Substitutions in a nanobody directed at a DUF4252 domain-containing protein

The surface covered by the nanobody on its target, a DUF4252 domain-containing protein from Ekhidna sp., comprised a largely hydrophobic patch of strands and helices, bordered by acidic residues and a loop near the C terminus. All structures and effects on binding described here came from computation, and none was measured.

Target sequence: MKKFVLTVMILSITSLAFSQQVVSKYMDKYESDETFTKVSVSSKMFSLFSEMEGSEEDEKLFYDITSKLKGMKVIASEKVSSPKEMYDGAVSDVEKAGFEELMTVKDAEENVKISIREKGGIIEELILVAGGKEKFAMVSIYGEIDLKQISKLASLMRVNQLKYLENIDKAID

Starting nanobody: QVQLVESGGGLVQAEGSLRLSCLVSGDLFAIGVLGWYRQAPGKQREFVARINLFGNTEYADSVRGRFTISKDNSKKTLYLQMGSLQPEDTAVYYCRLFFPRSYWGQGTQVTVSS

In silico complex, binder last:
Amino acid sequence: MKKFVLTVMILSITSLAFSQQVVSKYMDKYESDETFTKVSVSSKMFSLFSEMEGSEEDEKLFYDITSKLKGMKVIASEKVSSPKEMYDGAVSDVEKAGFEELMTVKDAEENVKISIREKGGIIEELILVAGGKEKFAMVSIYGEIDLKQISKLASLMRVNQLKYLENIDKAID
Amino acid sequence: QVQLVESGGGLVQAEGSLRLSCLVSGDLFAIGVLGWYRQAPGKQREFVARINLFGNTEYADSVRGRFTISKDNSKKTLYLQMGSLQPEDTAVYYCRLFFPRSYWGQGTQVTVSS
């Protein structure tokens, strides 16, 4: 009986550790580093958006997309001394957390990897990791993710790194 | 409450330069799409330049190569460096932040004399 209870507690602790957002670990690690910008948008903030009446098409589209989201977290810096090592480490941490690669883009200026994590057939989190010349960024979007709507959100946010999701939308149609 | 305050406008001769600034209150500055728009008398407001959270920039064709948008997250300030100014650049210039909705400044007048 005691061994069974201890085993269940160990499994529960391990499950909780794997459920932690990877981006939160990075935000905590660099909490005191002023060269990193750290932003967290809560589900309460998104619910407040849903109560706003937007008059522009972009605002209405943004509201429709974000109504299914639980939050967004961003950590970024343009003063990273070892951006490749930080990018590679972040990609490894994302893979260890059970994310599947959706897309990788590499060009002369940066590397970008977009990964997703599913549960019960629903994409619950999307993570973007970007690294380049002295630059690093990690963006987590979580909730109930629709890739077609994420490509529209990327367009609204002018995120070049997510433009390639538009090709997925066309391929599905 | 998000507030945007533009400054740096004024009178300048053709081929001259100006630098506009926009001070933004609040934490949405770092993640929003920031931009400059302008409106000449009797015309509709038009896009000039924008920059996103990753530093990706876009420019209207009419200003590409002459104007440079930038930002400083620590100062929550958006900039527009305007060079090779021409009389047709005369307008009220507006700062915009989009996230999750549009927030607009009151505008700053730029007048380019020949």
């Amino acid at each position: 009986m005691k061994k069974f209870v201890l085993t269940v507690m160990i499994l529960s602790i391990t499950s909780l550790a794997f459920s932690q957002q990877v981006v939160s670990k990075y935000m905590d690690k660099y909490e005191s580093d002023e060269t990193f910008t750290k932003v967290s948008v809560s589900s309460k903030m998104f619910s407040l958006f849903s109560e706003m009446e937007g008059s522009e098409e972009d605002e209405k589209l943004f509201y429709d997309i974000t109504s299914k989201l639980k939050g967004m977290k961003v950590i970024a810096s343009e003063k990273v001394s070892s951006p490749k090592e930080m990018y590679d480490g972040a990609v490894s941490d994302v893979e260890k957390a059970g994310f599947e690669e959706l897309m990788t883009v590499k060009d002369a200026e940066e590397n970008v990897k977009i990964s997703i994590r599913e549960k019960g057939g629903i994409i619950e989190e999307l993570i973007l990791v970007a690294g380049g010349k002295e630059k690093f960024a990690m963006v987590s979007i979580y909730g109930e993710i629709d890739l077609k709507q994420i490509s529209k959100l990327a367009s609204l946010m002018r995120v070049n790194q997510l433009k390639y999701l538009e090709n997925i939308d066309k391929a599905i149609d | 409450q998000v507030q945007l305050v533009e400054s740096g406008g004024g009178l300048v001769q053709a081929e001259g330069s100006l630098r506009l600034s926009c001070l933004v209150s609040g934490d949405l500055f770092a993640i929003g799409v920031l931009g400059w728009y302008r409106q000449a008398p009797g015309k509709q407001r038009e896009f000039v330049a924008r920059i996103n959270l990753f530093g990706n920039t876009e420019y209207a064709d009419s200003v590409r190569g002459r104007f440079t948008i930038s930002k400083d997250n620590s100062k929550k300030t958006l900039y527009l460096q305007m060079g090779s100014l021409q009389p047709e650049d005369t307008a009220v210039y507006y700062c915009r932040l989009f996230f999750p909705r549009s927030y607009w400044g009151q505008g700053t007048q730029v007048t380019v004399s020949s």

Residues were numbered sequentially along each chain, without an antibody numbering scheme. Each variant was made from, and compared with, the best design so far, termed the current lead. The starting nanobody was the first to hold that place.

The substitution G32V in CDR1 was predicted to impair recognition of the target. Binder G32 had only grazed target M157, and with valine present the complex could not be modelled reliably. A branched side chain may have crowded this spot or disfavored a loop shape open to glycine. The starting design remained the current lead.

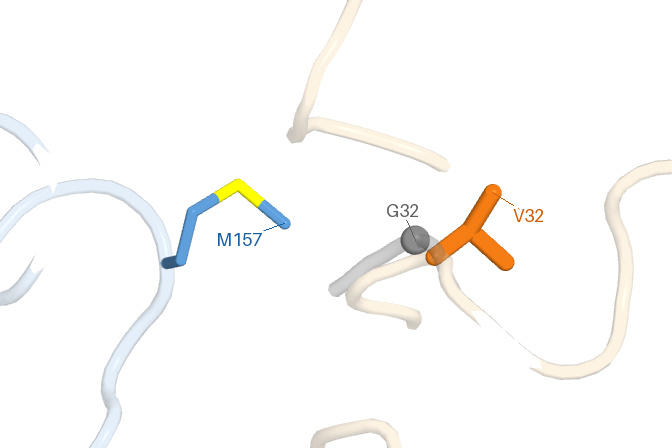
G32V is shown near target M157, with the variant laid onto the earlier design's pose, the old residue in gray, the new one in orange and the target in blue. The close-ups each come from a single predicted structure, whose polar contacts are dashed; only those that persist from model to model count as bonds in the text.

When the binder underwent E58Y in CDR2, its complex was predicted to form less readily. Binder E58 had made a salt bridge with target R158, whereas the variant had no dependable binding geometry. Loss of the negative charge was a plausible cause, particularly as binder R50 placed a positive charge close to the same arginine. E58 was retained.

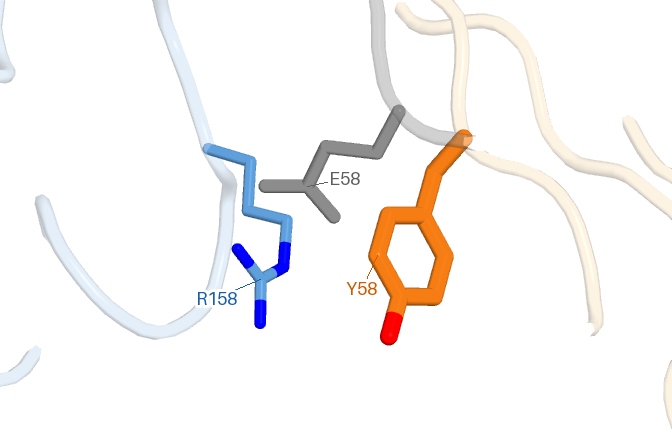
E58Y is shown beside target R158.

Introducing F98Y/S102N into CDR3 decreased the predicted affinity. Binder F98 had rested against target D58, E59, F62 and M157, while binder S102 had hydrogen-bonded to target E56 and, through its backbone, to target E59. The variant's placement was uncertain. Either the added hydroxyl or the bulkier amide could have disturbed this edge of the site, and neither was carried forward.

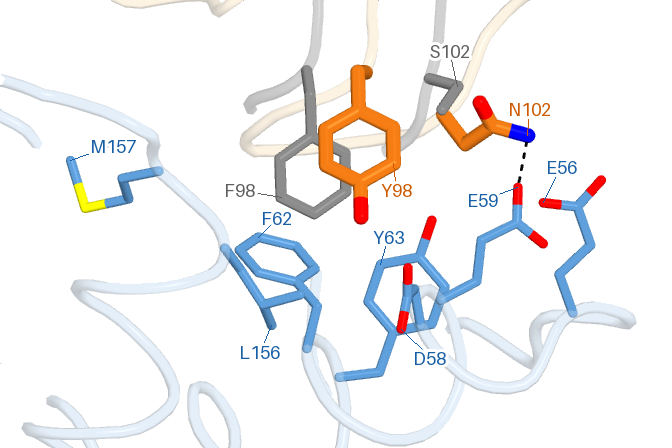
F98Y/S102N is shown with target E56, D58, E59, F62, Y63, L156 and M157.

Relative to the current lead, V33A in CDR1 was expected to bind worse. Binder V33 had lain against target M157 and R158, and the alanine variant gave no trustworthy complex. Removing two methyl groups probably left too little side chain to support this stretch of the target, and valine was kept.

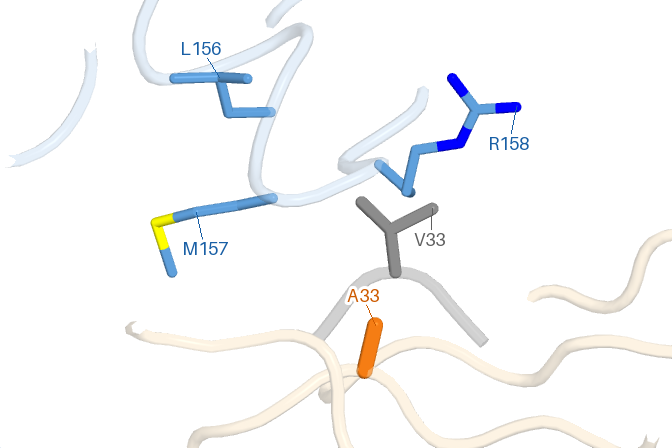
V33A is shown with target L156, M157 and R158.

In terms of predicted binding, F98L in CDR3 was a step backward. The binder's phenyl ring had spanned target D58, E59 and F62 on one helix and M157 on another; with leucine, no clear arrangement emerged. Because leucine is also nonpolar, the result suggested that the ring's size and flat shape mattered. The current lead was unchanged.

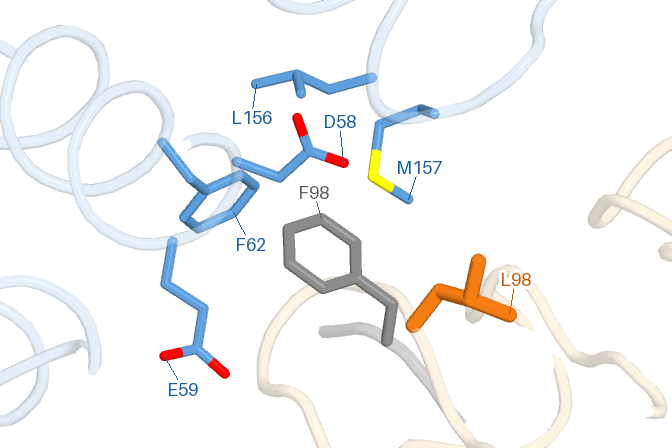
F98L is shown with target D58, E59, F62, L156 and M157, the variant laid onto the earlier design's pose.

With R50F in CDR2, modelled recognition of the target deteriorated. Binder R50 had packed against target R158 despite their like charges. Phenylalanine removed that apparent repulsion, yet the variant could not be placed with confidence. The arginine may have contributed useful packing or helped to position neighboring binder E58, although the contacts did not settle this. R50 stayed.

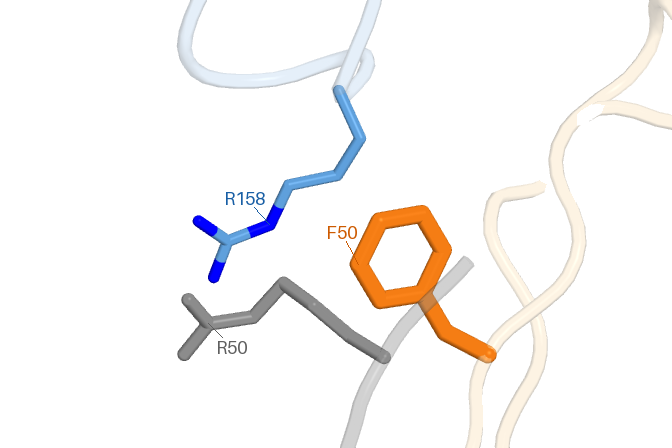
R50F is shown next to target R158.

A binder carrying N52E/R101K, in CDR2 and CDR3 respectively, was computed to form its complex less readily. Binder N52 had lain against target R158 and hydrogen-bonded to its backbone, and binder R101 had contacted target E59. No reliable structure showed what replaced these contacts. Glutamate is longer than asparagine and lacks its side-chain hydrogen-bond donor, but an effect of the lysine could not be excluded. The pair was discarded.

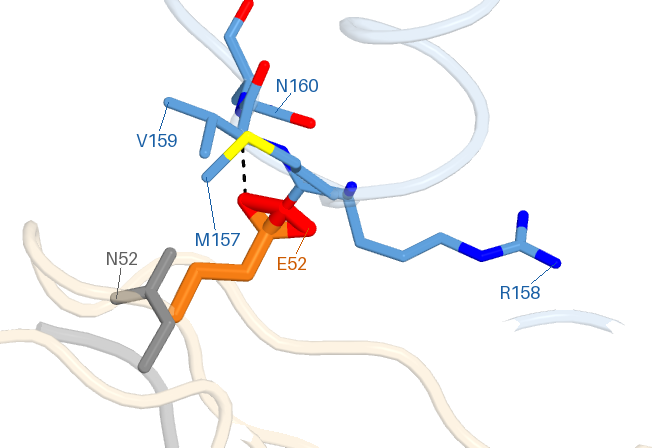
N52E is shown with target M157, R158, V159 and N160.

Introducing N52I/F98L lowered the expected affinity and left the binding mode unresolved. Isoleucine could not reproduce the side-chain hydrogen bonding of binder N52, which had engaged the backbone of target R158, and leucine again removed the ring that met target F62 and M157. Since F98L had been unfavorable alone, the result said little about N52I. Neither substitution was kept.

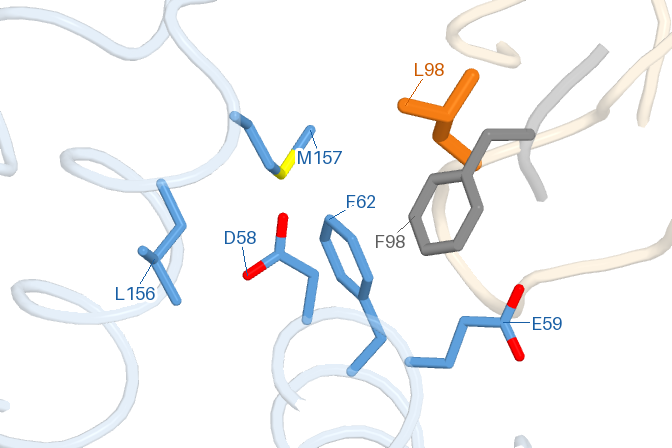
F98L is shown among target D58, E59, F62, L156 and M157.

Compared with the current lead, L53R in CDR2 was predicted to bind more weakly. Binder L53 had contacted V74 on a target strand, and the arginine variant yielded no credible complex. A long, charged side chain was probably ill suited to this nonpolar surface, so leucine remained.

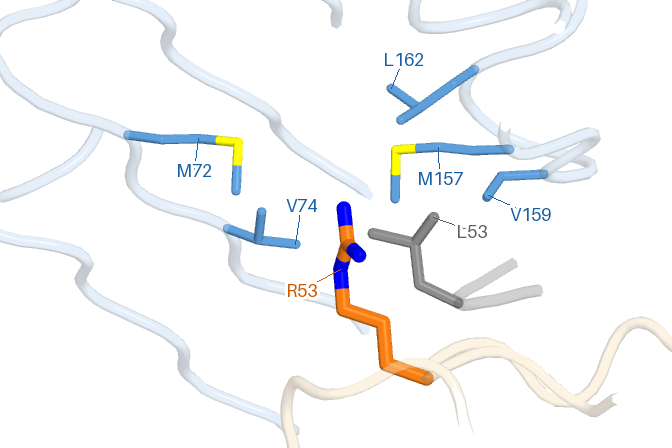
L53R is shown with target M72, V74, M157, V159 and L162.

For computed binding, G32A/N52E, spanning CDR1 and CDR2, was a setback. Binder G32 had sat lightly against target M157 and binder N52 had bonded to the backbone of target R158, but the variant's contacts could not be established. Both positions had been altered in earlier unfavorable variants, so either substitution could have been responsible. The starting design continued as the current lead.

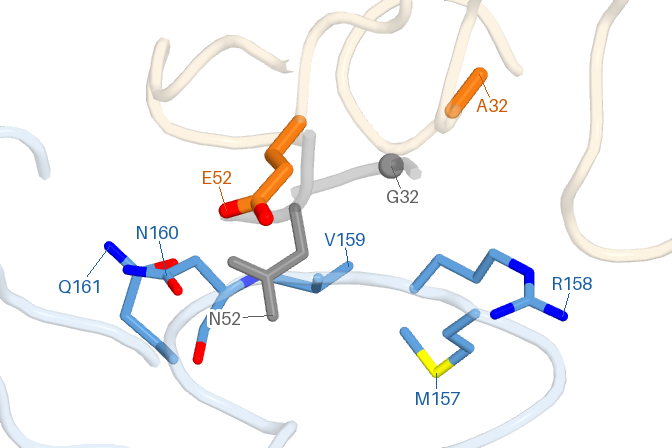
G32A/N52E is shown with target M157, R158, V159, N160 and Q161.

When F99V was made in CDR3, predicted recognition declined. Binder F99 had occupied a hydrophobic pocket lined by target V41, F49, F62, M72 and M157, and the valine variant had no well-defined position on the target. Valine was probably too short to fill a pocket that suited a large nonpolar ring. F99 was retained.

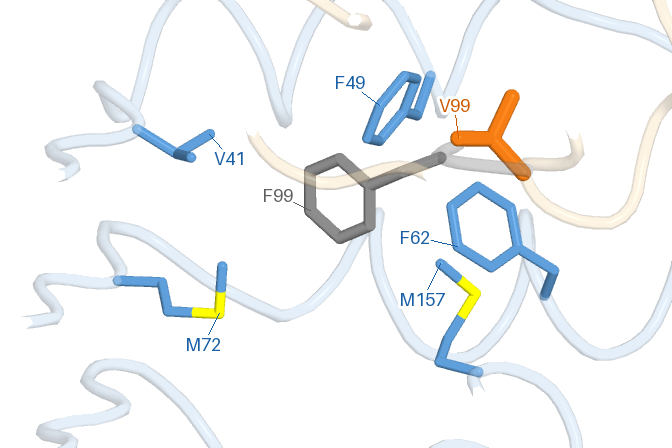
F99V is shown with target V41, F49, F62, M72 and M157.

After the substitution I31W in CDR1, the complex was expected to form less readily. Binder I31 had rested on V39 in a target strand, whereas the tryptophan variant could not be modelled with any certainty. The indole may have been too bulky for the space against the sheet, and the substitution was dropped.

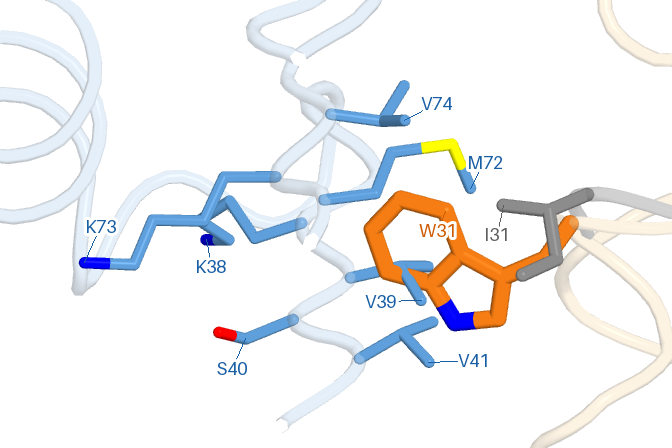
I31W is shown with target K38, V39, S40, V41, M72, K73 and V74, the variant laid onto the earlier design's pose.

Introducing D27S/F54L, in CDR1 and CDR2 respectively, increased the predicted affinity. Binder D27 had made no consistent contact, and serine just reached target V39. Binder F54 had contacted target A137, V139, V159 and Q161, while leucine lay against target L128 instead. Elsewhere, binder N52 gained a hydrogen bond to the backbone of target M157 and binder N56 gained bonds to target E110 and Q161, although binder F98 lost contact with target M157. The smaller leucine may have let CDR2 settle into better hydrogen-bonding geometry, but removal of the charge at binder position 27 could also have contributed. This variant became the current lead.

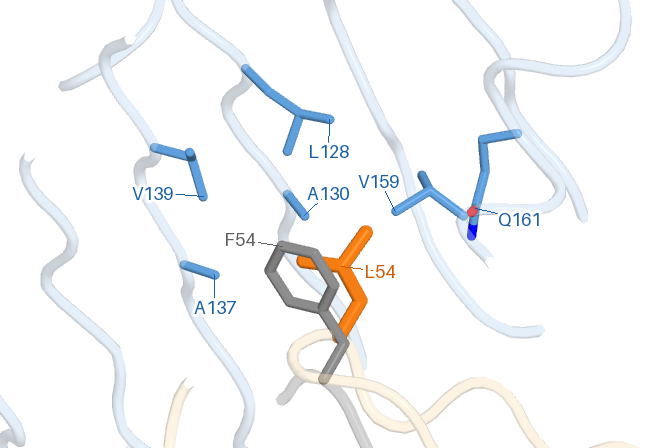
F54L is shown with target L128, A130, A137, V139, V159 and Q161.

Relative to this new lead, P100S in CDR3 was predicted to bind better. Binder P100 had contacted target F49, F62 and Y63, and serine kept only F49 and F62. Binder L28 now reached target F49 and binder F99 reached target F46, while binder R101 lost contact with target E59. As the substituted residue itself gained no partner, the benefit may have come from releasing proline's constraint on the backbone, allowing neighboring F99 to seat more fully. The substitution was carried into the current lead.

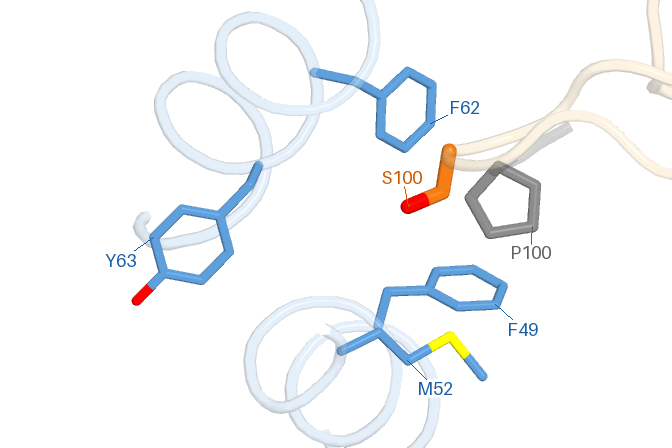
P100S is shown with target F49, M52, F62 and Y63.

In terms of predicted binding, S27Y/S100G was a large improvement over the current lead. In CDR1, binder S27 had only brushed target V39, whereas tyrosine packed against M45 on a target helix. In CDR3, binder S100 had rested on target F49 and F62, while glycine made only faint contact with target F49, E59 and F62. The aromatic ring plausibly added hydrophobic contact, and glycine may have freed the loop further, but their contributions were not separated. Both were adopted into the current lead.

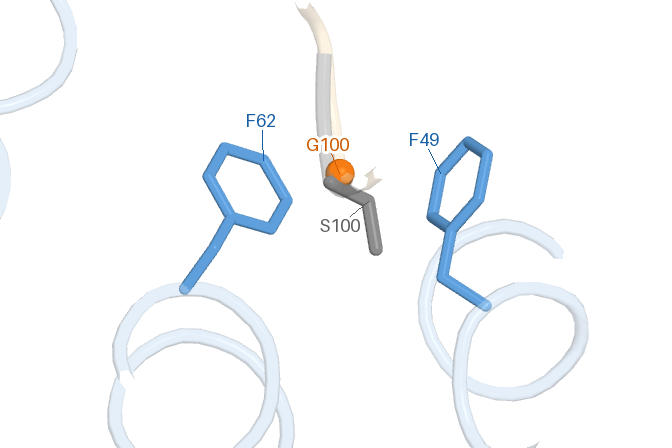
S100G is shown with target F49 and F62.

With F99Y in CDR3, predicted recognition of the target deteriorated sharply. Binder F99 had contacted target F46, F49, F62, M72 and M157, and tyrosine lost F46 and M72. The wider interface also shifted: binder L53 met target V74 as binder I31 left it, binder F98 reached target L156, and binder N73 hydrogen-bonded to target T37. These gains evidently did not compensate. Together with F99V, the result suggested a pocket that required a large side chain but tolerated a polar hydroxyl poorly. The current lead was kept.

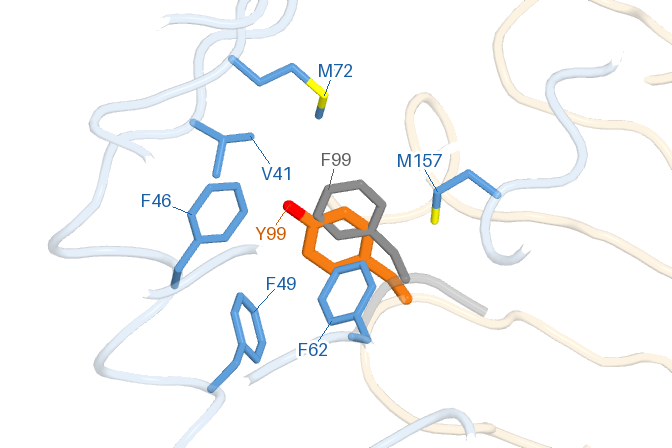
F99Y is shown with target V41, F46, F49, F62, M72 and M157.

The best design overall carried D27Y/F54L/P100G relative to the start. It was predicted to bind far better than the starting nanobody, and its interface was modelled with confidence.

Final nanobody: QVQLVESGGGLVQAEGSLRLSCLVSGYLFAIGVLGWYRQAPGKQREFVARINLLGNTEYADSVRGRFTISKDNSKKTLYLQMGSLQPEDTAVYYCRLFFGRSYWGQGTQVTVSS

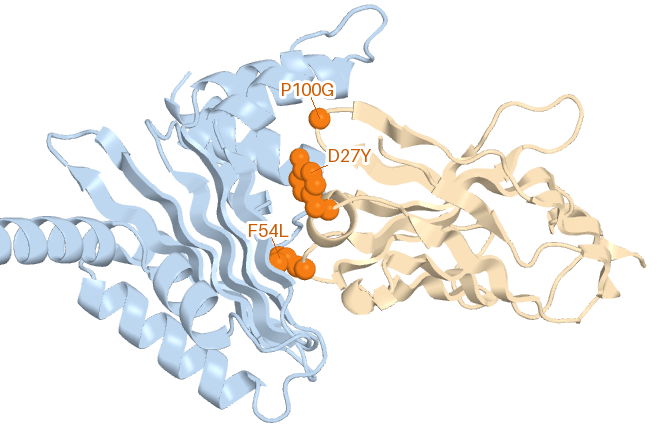
The whole final complex is shown with the target in pale blue, the binder in pale orange and the side chains that differ from the start as orange spheres.

Taken together, the predictions favored a binder that anchored CDR3 with phenylalanines: F99 in the pocket formed by target F46, F49, F62, M72 and M157, and F98 against target D58, E59, F62 and M157. Around target M157 and R158, they favored keeping binder V33 and R50 for packing, E58 for its salt bridge and N52 for hydrogen bonds to the backbone, although N52 was never varied alone. Medium-sized aliphatic residues suited binder positions 31, 53 and 54, which faced the target's sheet, with binder N56 nearby bonding to target E110 and Q161. A small, flexible residue was preferred over proline at binder position 100, and tyrosine at position 27 reached target M45, though Y27, L54 and G100 each arrived as part of a pair. The predictions disfavored shrinking or hydroxylating binder F99, replacing F98 with leucine, trimming V33, adding bulk at positions 31 or 32, placing arginine at 53, and exchanging the charged residues at 50 or 58 for aromatic ones.